# Reading substitutions in a minibinder for a DUF2283 protein

The starting design is an 84-residue minibinder that lays four strands against the strands and loops of a DUF2283 domain-containing protein from Exiguobacterium.

Starting design: NLVIVVRFKRRLRLDGVERDYNVSILLPYLDDGRVRVVISGRDARGNMFPYAFYLSAELIASFVGDEGDYRNPRFRDYLLDLIQ

Target: MTIRMTYDQEAEMGYLYLFPETFTPAIEDTDELEENAFLGVDVDQEGRIVGIECFNEEANVIRAVHSQAFLYAEHTDRFSLRLRNTIPKSSSHLQGVTFYFAESDHTGFIGFDILDLERYPVDVLRTLAQPAYK

Predicted structure:
Amino acid sequence: MTIRMTYDQEAEMGYLYLFPETFTPAIEDTDELEENAFLGVDVDQEGRIVGIECFNEEANVIRAVHSQAFLYAEHTDRFSLRLRNTIPKSSSHLQGVTFYFAESDHTGFIGFDILDLERYPVDVLRTLAQPAYK
Amino acid sequence: NLVIVVRFKRRLRLDGVERDYNVSILLPYLDDGRVRVVISGRDARGNMFPYAFYLSAELIASFVGDEGDYRNPRFRDYLLDLIQ
Repeated sequence: MTIRMTYDQEAEMGYLYLFPETFTPAIEDTDELEENAFLGVDVDQEGRIVGIECFNEEANVIRAVHSQAFLYAEHTDRFSLRLRNTIPKSSSHLQGVTFYFAESDHTGFIGFDILDLERYPVDVLRTLAQPAYK
Repeated sequence: NLVIVVRFKRRLRLDGVERDYNVSILLPYLDDGRVRVVISGRDARGNMFPYAFYLSAELIASFVGDEGDYRNPRFRDYLLDLIQ
């Protein structure tokens, strides 16, 4: 099971699902990153980001990669997604997630880290994570 | 570029299907002076469905004036009527 991403050509909107289709919390609100309003953030009643609406140049990032298979990388203290292999120049934090960007002006979406592992259910995130092998 | 986004959630019927929608108004204006308005929502299976509308700057200005008050209730009501 991989991380779902879609791109709608007529609306020019990318969408990134943080959770698998078997775990669909209702969207309570939608907000945007203060530093980059082209990322809309769908949030549930628990304050968890459940999806990211990507517009304009950030939608182009999703357009380029949405057909590829992605998995979270699980670390001791976070789950990480990187859509591109680029060193971040800036970041933004919202609802327990840190978003990373290629440019200092917070454009060029790279991916994110889920840091609040109390709010974000680890057992659900692991269904989208690289297998642990020891 | 300043992006002004108006977001609100309504349970509305579109294309015969009732669902909750977010409405996003995206700046800057297109080359022809129109503004892209994206209406998005999830279906019963949780899949995101965006729809795009393009509104003239003149029409938008008639609701929000020169100050660009996109939170004007009349503009919001117009957008709701548009997606119904």

The binder's S24, L26 and V38 gather around target F55, while its R42 and M48 meet target Y15. Among the polar links, binder R7 pairs with target E32, and binder N22 hydrogen-bonds to target T30, D42 and E53.

All structures and binding outcomes here are computed predictions, not assay measurements. Each mutant is built on and compared with the incumbent, the best design so far.

## 1. N22R + N47H

What happens when two asparagines become arginine and histidine?

Result: The pair is predicted to be tolerated, and the start remains the incumbent. On strand 2, R22 trades hydrogen bonds for salt bridges to target D42 and E53. On strand 4, H47 loses the hydrogen bond to target R4. These effects may cancel.

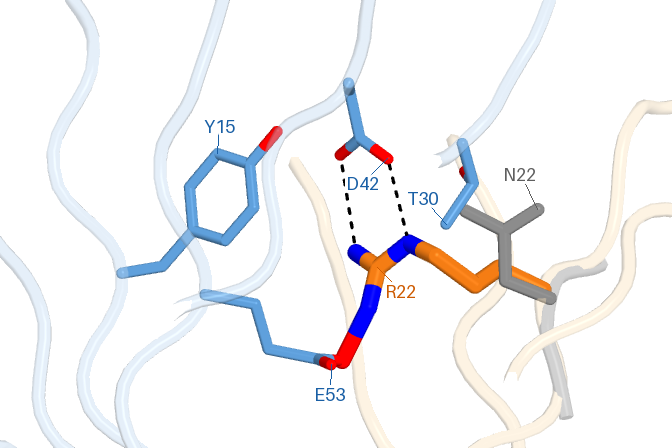
N22R with target Y15, T30, D42 and E53; the old side chain is gray, the new one orange and target residues blue. Here and below, any dashes link polar atoms that lie close in one sampled model; a bond that most other predictions lack is treated as absent in the text.

## 2. L26F + R36K

How does an aromatic ring on strand 2 fare alongside lysine on strand 3?

Result: Together they are predicted to boost binding, and both are kept. F26 reaches target F38 as well as F55, plausibly forming an aromatic cluster. K36 retains a hydrogen bond to target N56 but exchanges the E12 salt bridge for a bond to the A11 backbone. Neither substitution can be credited alone.

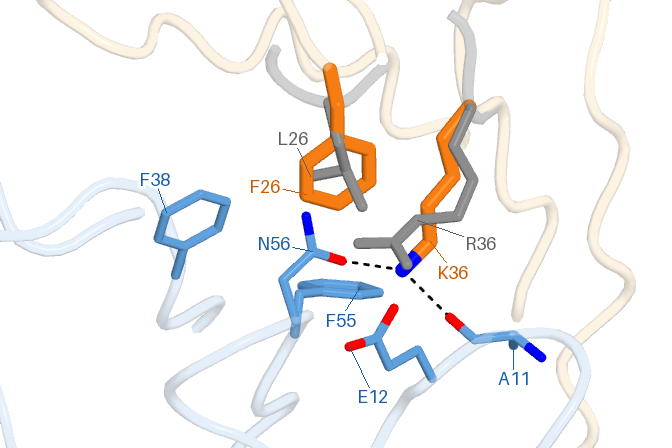
L26F + R36K with target A11, E12, F38, F55 and N56.

## 3. R7M

Can methionine stand in for arginine on strand 1?

Result: The substitution is predicted to be damaging. M7 rests against target T30 and G40, but gives up the salt bridge to E32 and the hydrogen bond to the A37 backbone. Packing apparently cannot replace them.

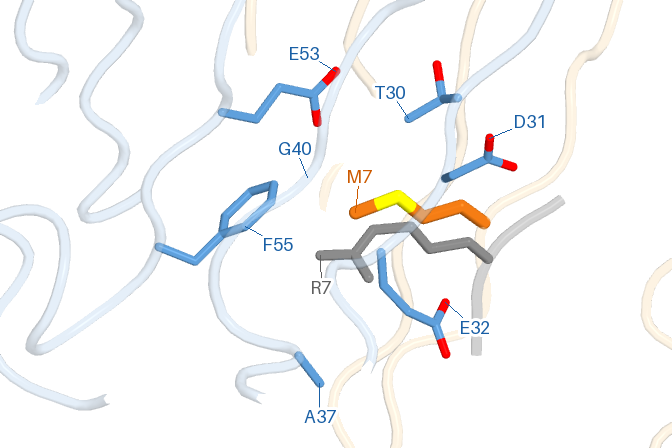
R7M with target T30, E32, A37 and G40.

## 4. R7K

What about lysine at the same position?

Result: It is predicted to be tolerated, though the incumbent keeps R7. K7 also loses arginine's partners, instead touching target D29 and hydrogen-bonding to T30. The contrast with methionine suggests that positive charge near this acidic strand matters more than one particular bridge.

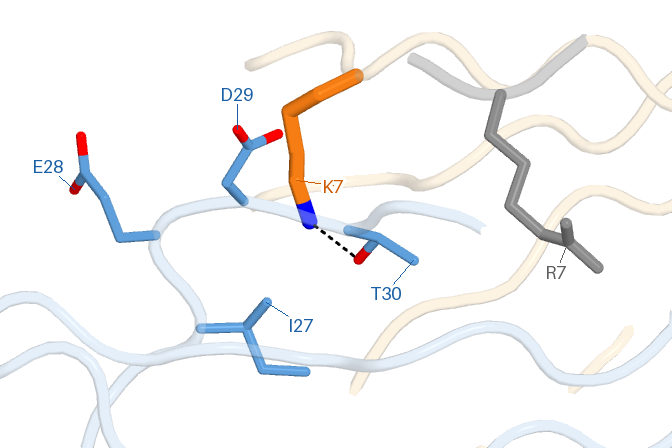
R7K with target I27, E28, D29 and T30, the old binder overlaid on the new pose.

## 5. R7A + F26A

What follows when both side chains become alanine?

Result: Predicted binding diminishes sharply. A7 only grazes target T30, A26 keeps target F55 but loses F38, and the pose shifts. Both the missing charge and the missing ring probably contribute.

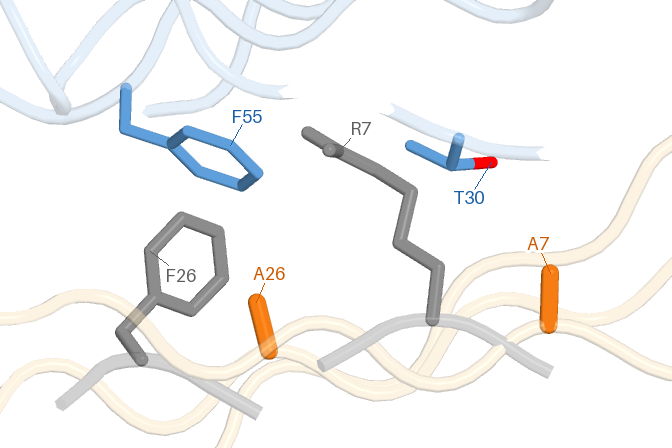
R7A + F26A with target T30 and F55, the old binder overlaid on the new pose.

## 6. N22Y

Does tyrosine suit position 22 on strand 2?

Result: This mutant is predicted to diminish binding. Y22 lies against target I27 and T30, without asparagine's hydrogen bonds to T30, D42 and E53. Since arginine was tolerated in mutant 1, the trouble may be a rigid ring beside acidic groups, more than size itself.

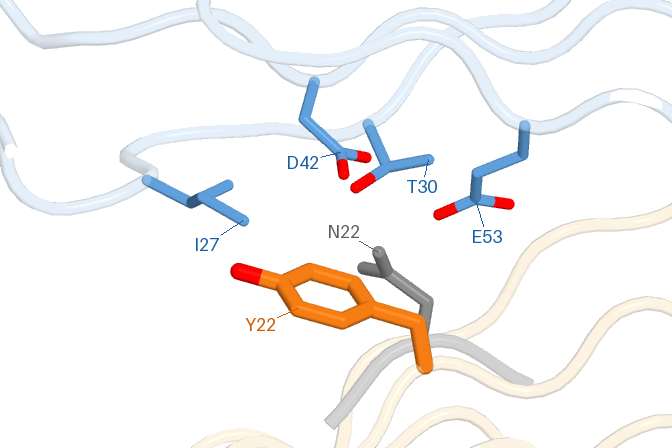
N22Y with target I27, T30, D42 and E53.

## 7. R7V + M48R

What if strand 1 gives up an arginine and strand 4 receives one?

Result: The exchange is predicted to be damaging. V7 touches target T30 and loses the E32 bridge. R48 forms a salt bridge with target D42 but leaves M13, while binder R42 loses target Y15. Either substitution could be responsible.

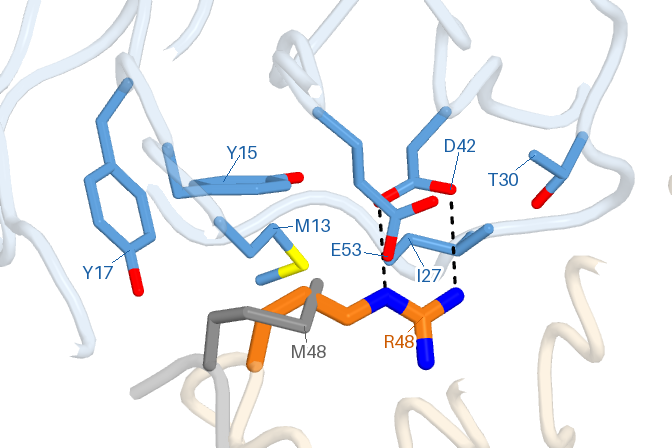
M48R with target M13, Y15, Y17 and D42.

## 8. K36Q + R42E

How does strand 3 respond when one charge is neutralized and another reversed?

Result: The combination is predicted to be severely damaging. In the incumbent, K36 hydrogen-bonds to target A11 and N56, and R42 lies against target Y15, Y17 and I27. The mutant cannot be placed reliably, so repulsion from the acidic target is only a plausible explanation.

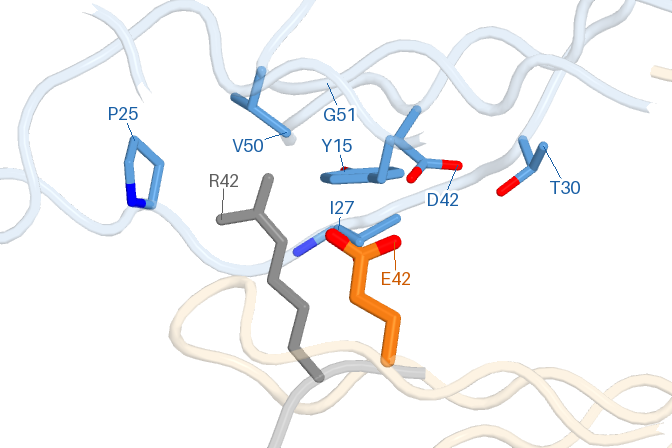
R42E overlaid on the earlier pose, with target Y15, I27, D42 and V50.

## 9. R7M + V38A

What does methionine at position 7 do alongside a smaller residue on strand 3?

Result: Binding is predicted to diminish. M7 touches target E32 without a salt bridge, A38 no longer reaches target F55, and the pose moves. R7M is unfavorable alone, so the share of V38A is unclear.

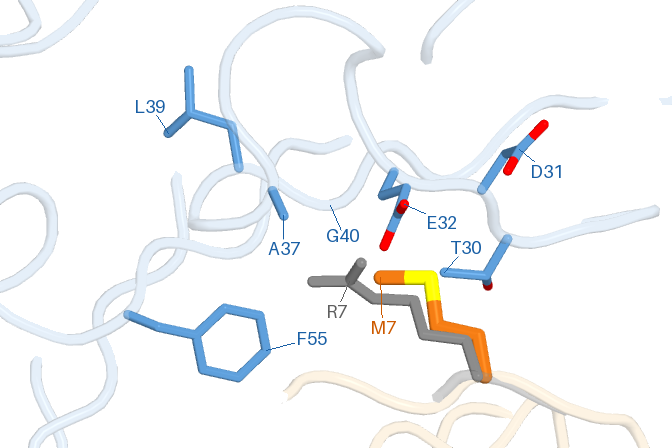
R7M with target T30, D31, E32 and A37.

## 10. R42N

Can a short polar side chain replace this strand 3 arginine?

Result: R42N is predicted to be damaging. Arginine spans target Y15, Y17 and I27, hydrogen-bonding to Y15 and the target V50 backbone. Asparagine merely brushes I27, suggesting a need for reach and perhaps charge.

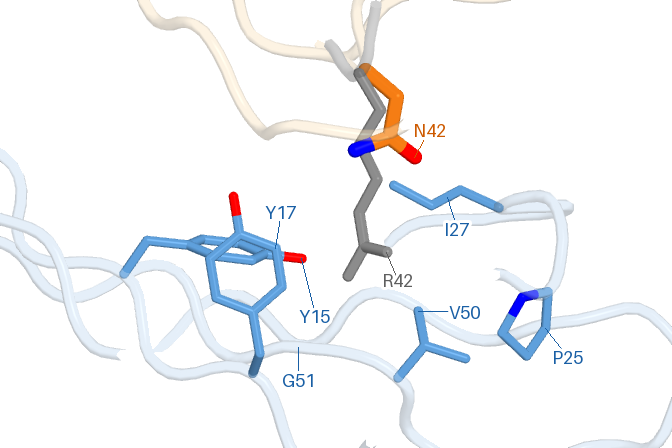
R42N with target Y15, Y17, I27 and V50.

## 11. M48R

What does this strand 4 substitution do by itself?

Result: It is predicted to diminish binding. R48 keeps the backbone bond to target Y17 and gains a bridge to D42, but loses M13. Binder R42 also loses both target tyrosines, so the two arginines may compete for one site.

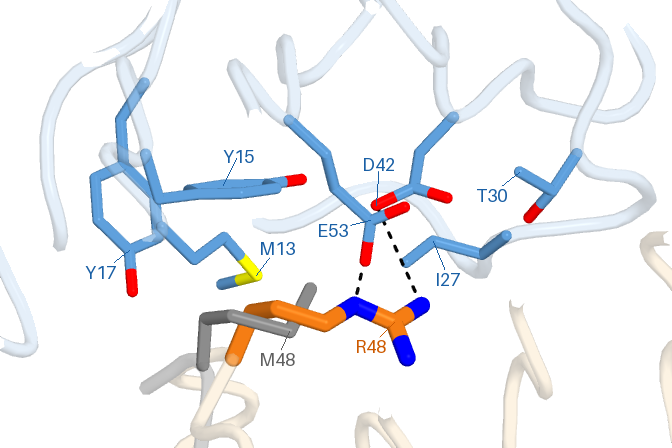
M48R with target M13, Y15, Y17 and D42.

## 12. N1S

Does the binder's first residue matter?

Result: Serine is predicted to be neutral, leaving the incumbent in place. Neither side chain makes lasting contact with the target from this loop.

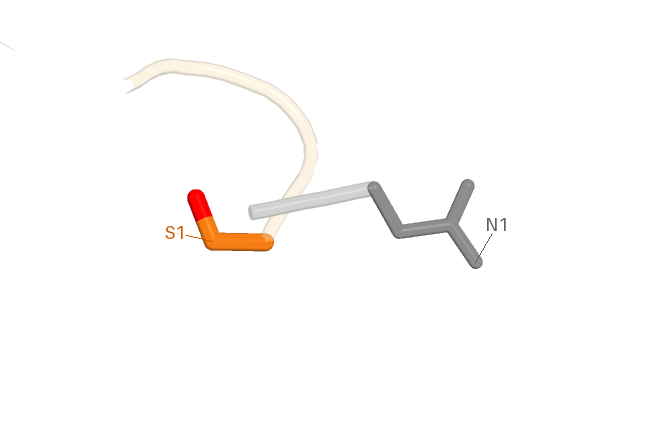
N1S, the old binder overlaid on the new pose, with no target residue close enough to draw.

## 13. K9G + F26I

How do glycine on strand 1 and isoleucine on strand 2 fare?

Result: Together they are predicted to be damaging. I26 holds target F55 but loses F38, and G9 gives up faint contact with target E28 and D29. The lost ring may matter, although glycine can also destabilize a strand.

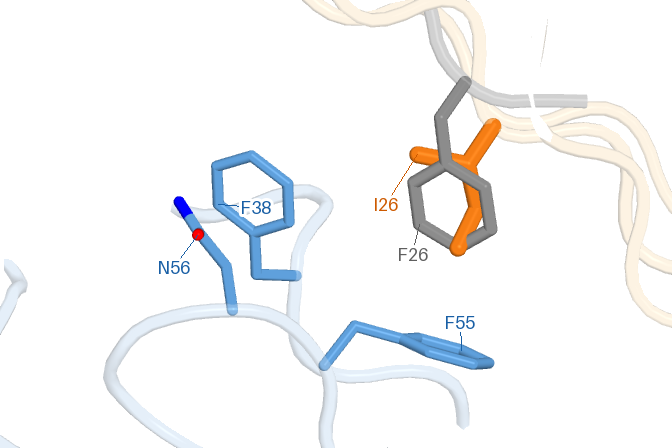
F26I with target F38, F55 and N56.

## 14. P50V

What happens when valine replaces proline in strand 4?

Result: This is predicted to boost binding greatly, and the mutant becomes the incumbent. Binder V50 still touches target D8 and M13 but leaves A11, which hardly explains the gain. The pose shifts, bringing binder V5 to target F38 and binder R7 into a bridge with target E53. Valine suits strands and restores the backbone NH that proline lacks, so a more regular sheet may seat better.

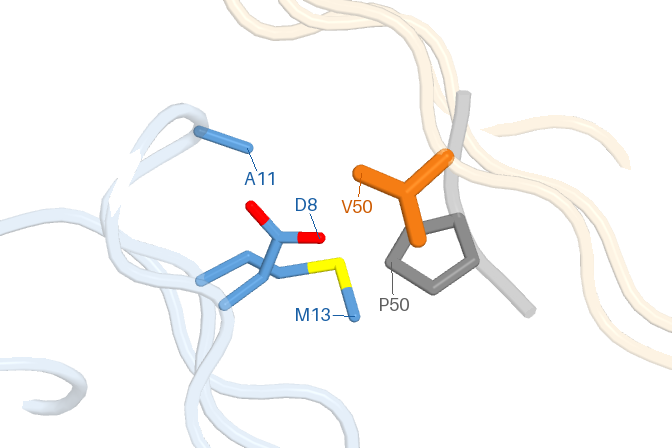
P50V with target D8, A11 and M13.

## 15. P28K

How does lysine compare with proline in strand 2?

Result: It is predicted to be advantageous and is carried forward. P28 has no stable target contact, and K28 only skims target N56. Elsewhere, binder V3, V5 and V38 gain contacts with target N56, A37 and F55, respectively. The benefit may be indirect, through strand geometry or added positive charge.

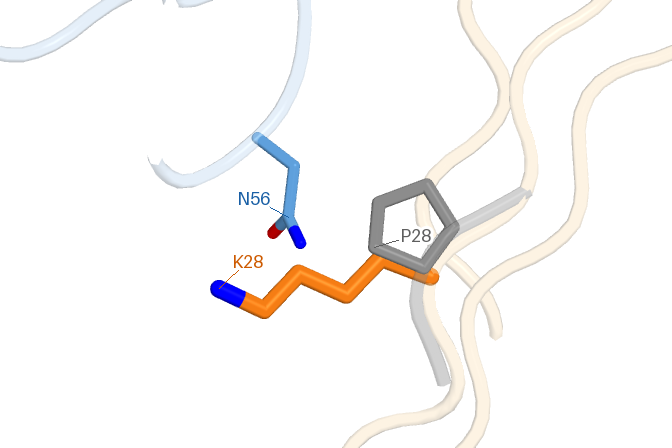
P28K with target N56.

## 16. R7M + A52E

What if R7M is paired with glutamate on strand 4?

Result: The pair is predicted to diminish binding. M7 forfeits the bridges to target E32 and E53. E52 keeps alanine's packing but puts negative charge near target D8 and E10, a likely penalty that is not isolated here.

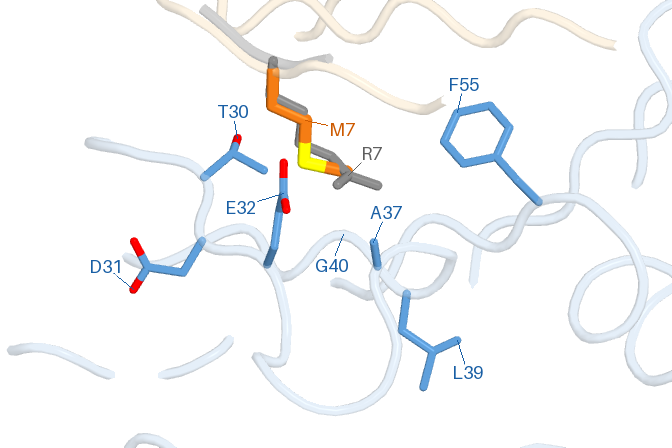
R7M with target E32, A37 and G40.

## 17. G46Q

What does adding a side chain at this strand 4 glycine do?

Result: Glutamine is predicted to be tolerated but is not retained. Where glycine scarcely meets target I27, Q46 contacts target Y17, I27 and V50 and hydrogen-bonds to Y15 and the V50 backbone. Binder R7 loses its bridge to target E53, possibly offsetting these gains.

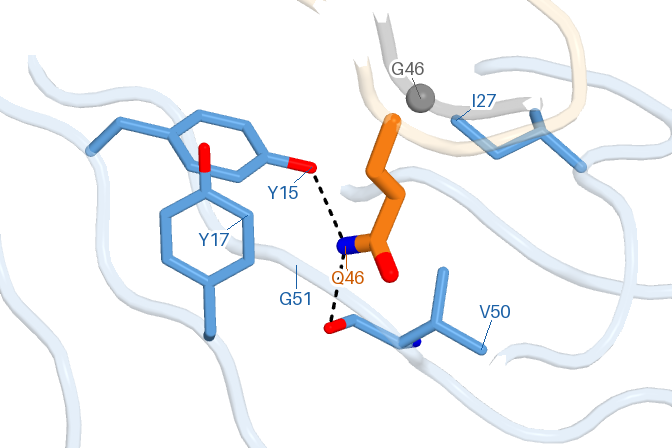
G46Q with target Y15, Y17, I27 and V50.

## 18. V3T + K28R

Do threonine on strand 1 and arginine on strand 2 shift the balance?

Result: Predicted binding is essentially unchanged, so the incumbent stands. T3 keeps valine's packing and adds a hydrogen bond to target N56, while R28 bridges to target E12. The contacts do not explain why no gain follows.

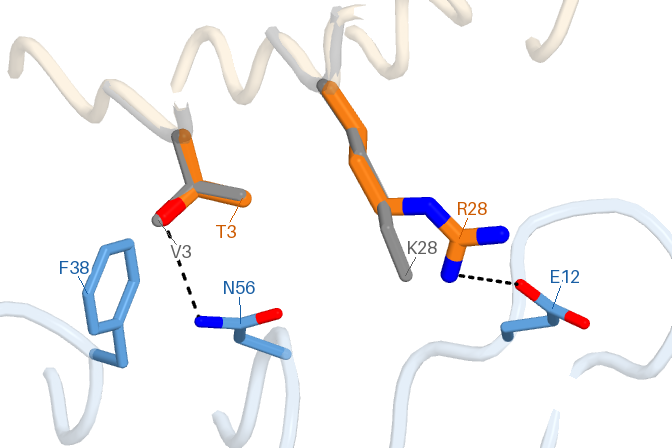
V3T + K28R with target E12, F38 and N56.

## 19. F26T + M48Y

What if strand 2 sheds a ring while strand 4 acquires one?

Result: The mutant is predicted to be damaging. T26 retains target F55 but loses F38 and N56. Y48 leaves target Y15 and makes only glancing contact with D8 and M13. Poorer packing at either site could account for the decline.

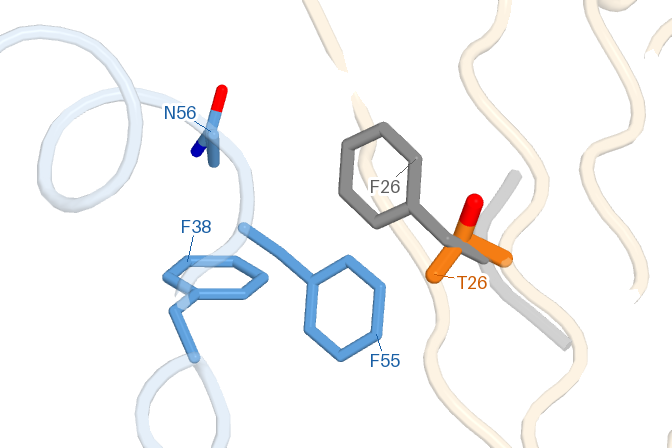
F26T with target F38, F55 and N56.

## The final design and what the target wants

The best design carries L26F + P28K + R36K + P50V. It is predicted to bind far better than the start, with a confidently modelled interface.

Final design: NLVIVVRFKRRLRLDGVERDYNVSIFLKYLDDGRVKVVISGRDARGNMFVYAFYLSAELIASFVGDEGDYRNPRFRDYLLDLIQ

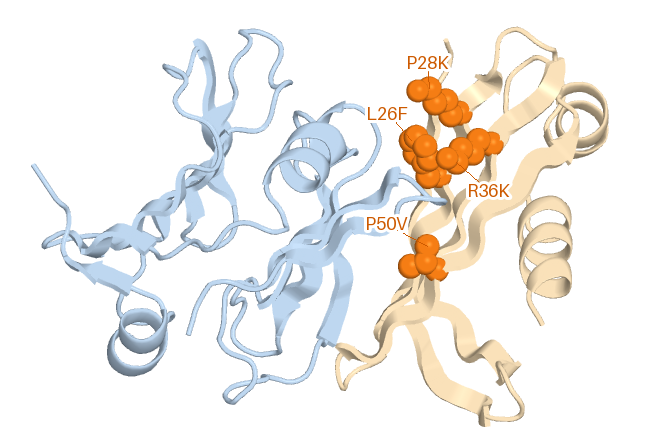
The final complex, with the target pale blue, the binder pale orange and side chains that differ from the start as orange spheres.

The predictions favor an aromatic residue at binder position 26 against target F38 and F55, surrounded by small packing residues at 3, 5 and 38. Every mutant that removes this ring fares worse, though each carries a second substitution.

They also favor positive charge at binder position 7, a long arginine at 42 beside target Y15, and methionine at 48. Position 22 accepts asparagine or, in a paired substitution, arginine. Within the strands, valine at 50 and lysine at 28 are preferred to proline.

The modelled results argue against uncharged residues at 7, tyrosine at 22, a short side chain at 42 and arginine at 48, and less directly against acids at 42 or 52. An added salt bridge or hydrogen bond is best judged together with the contacts it displaces.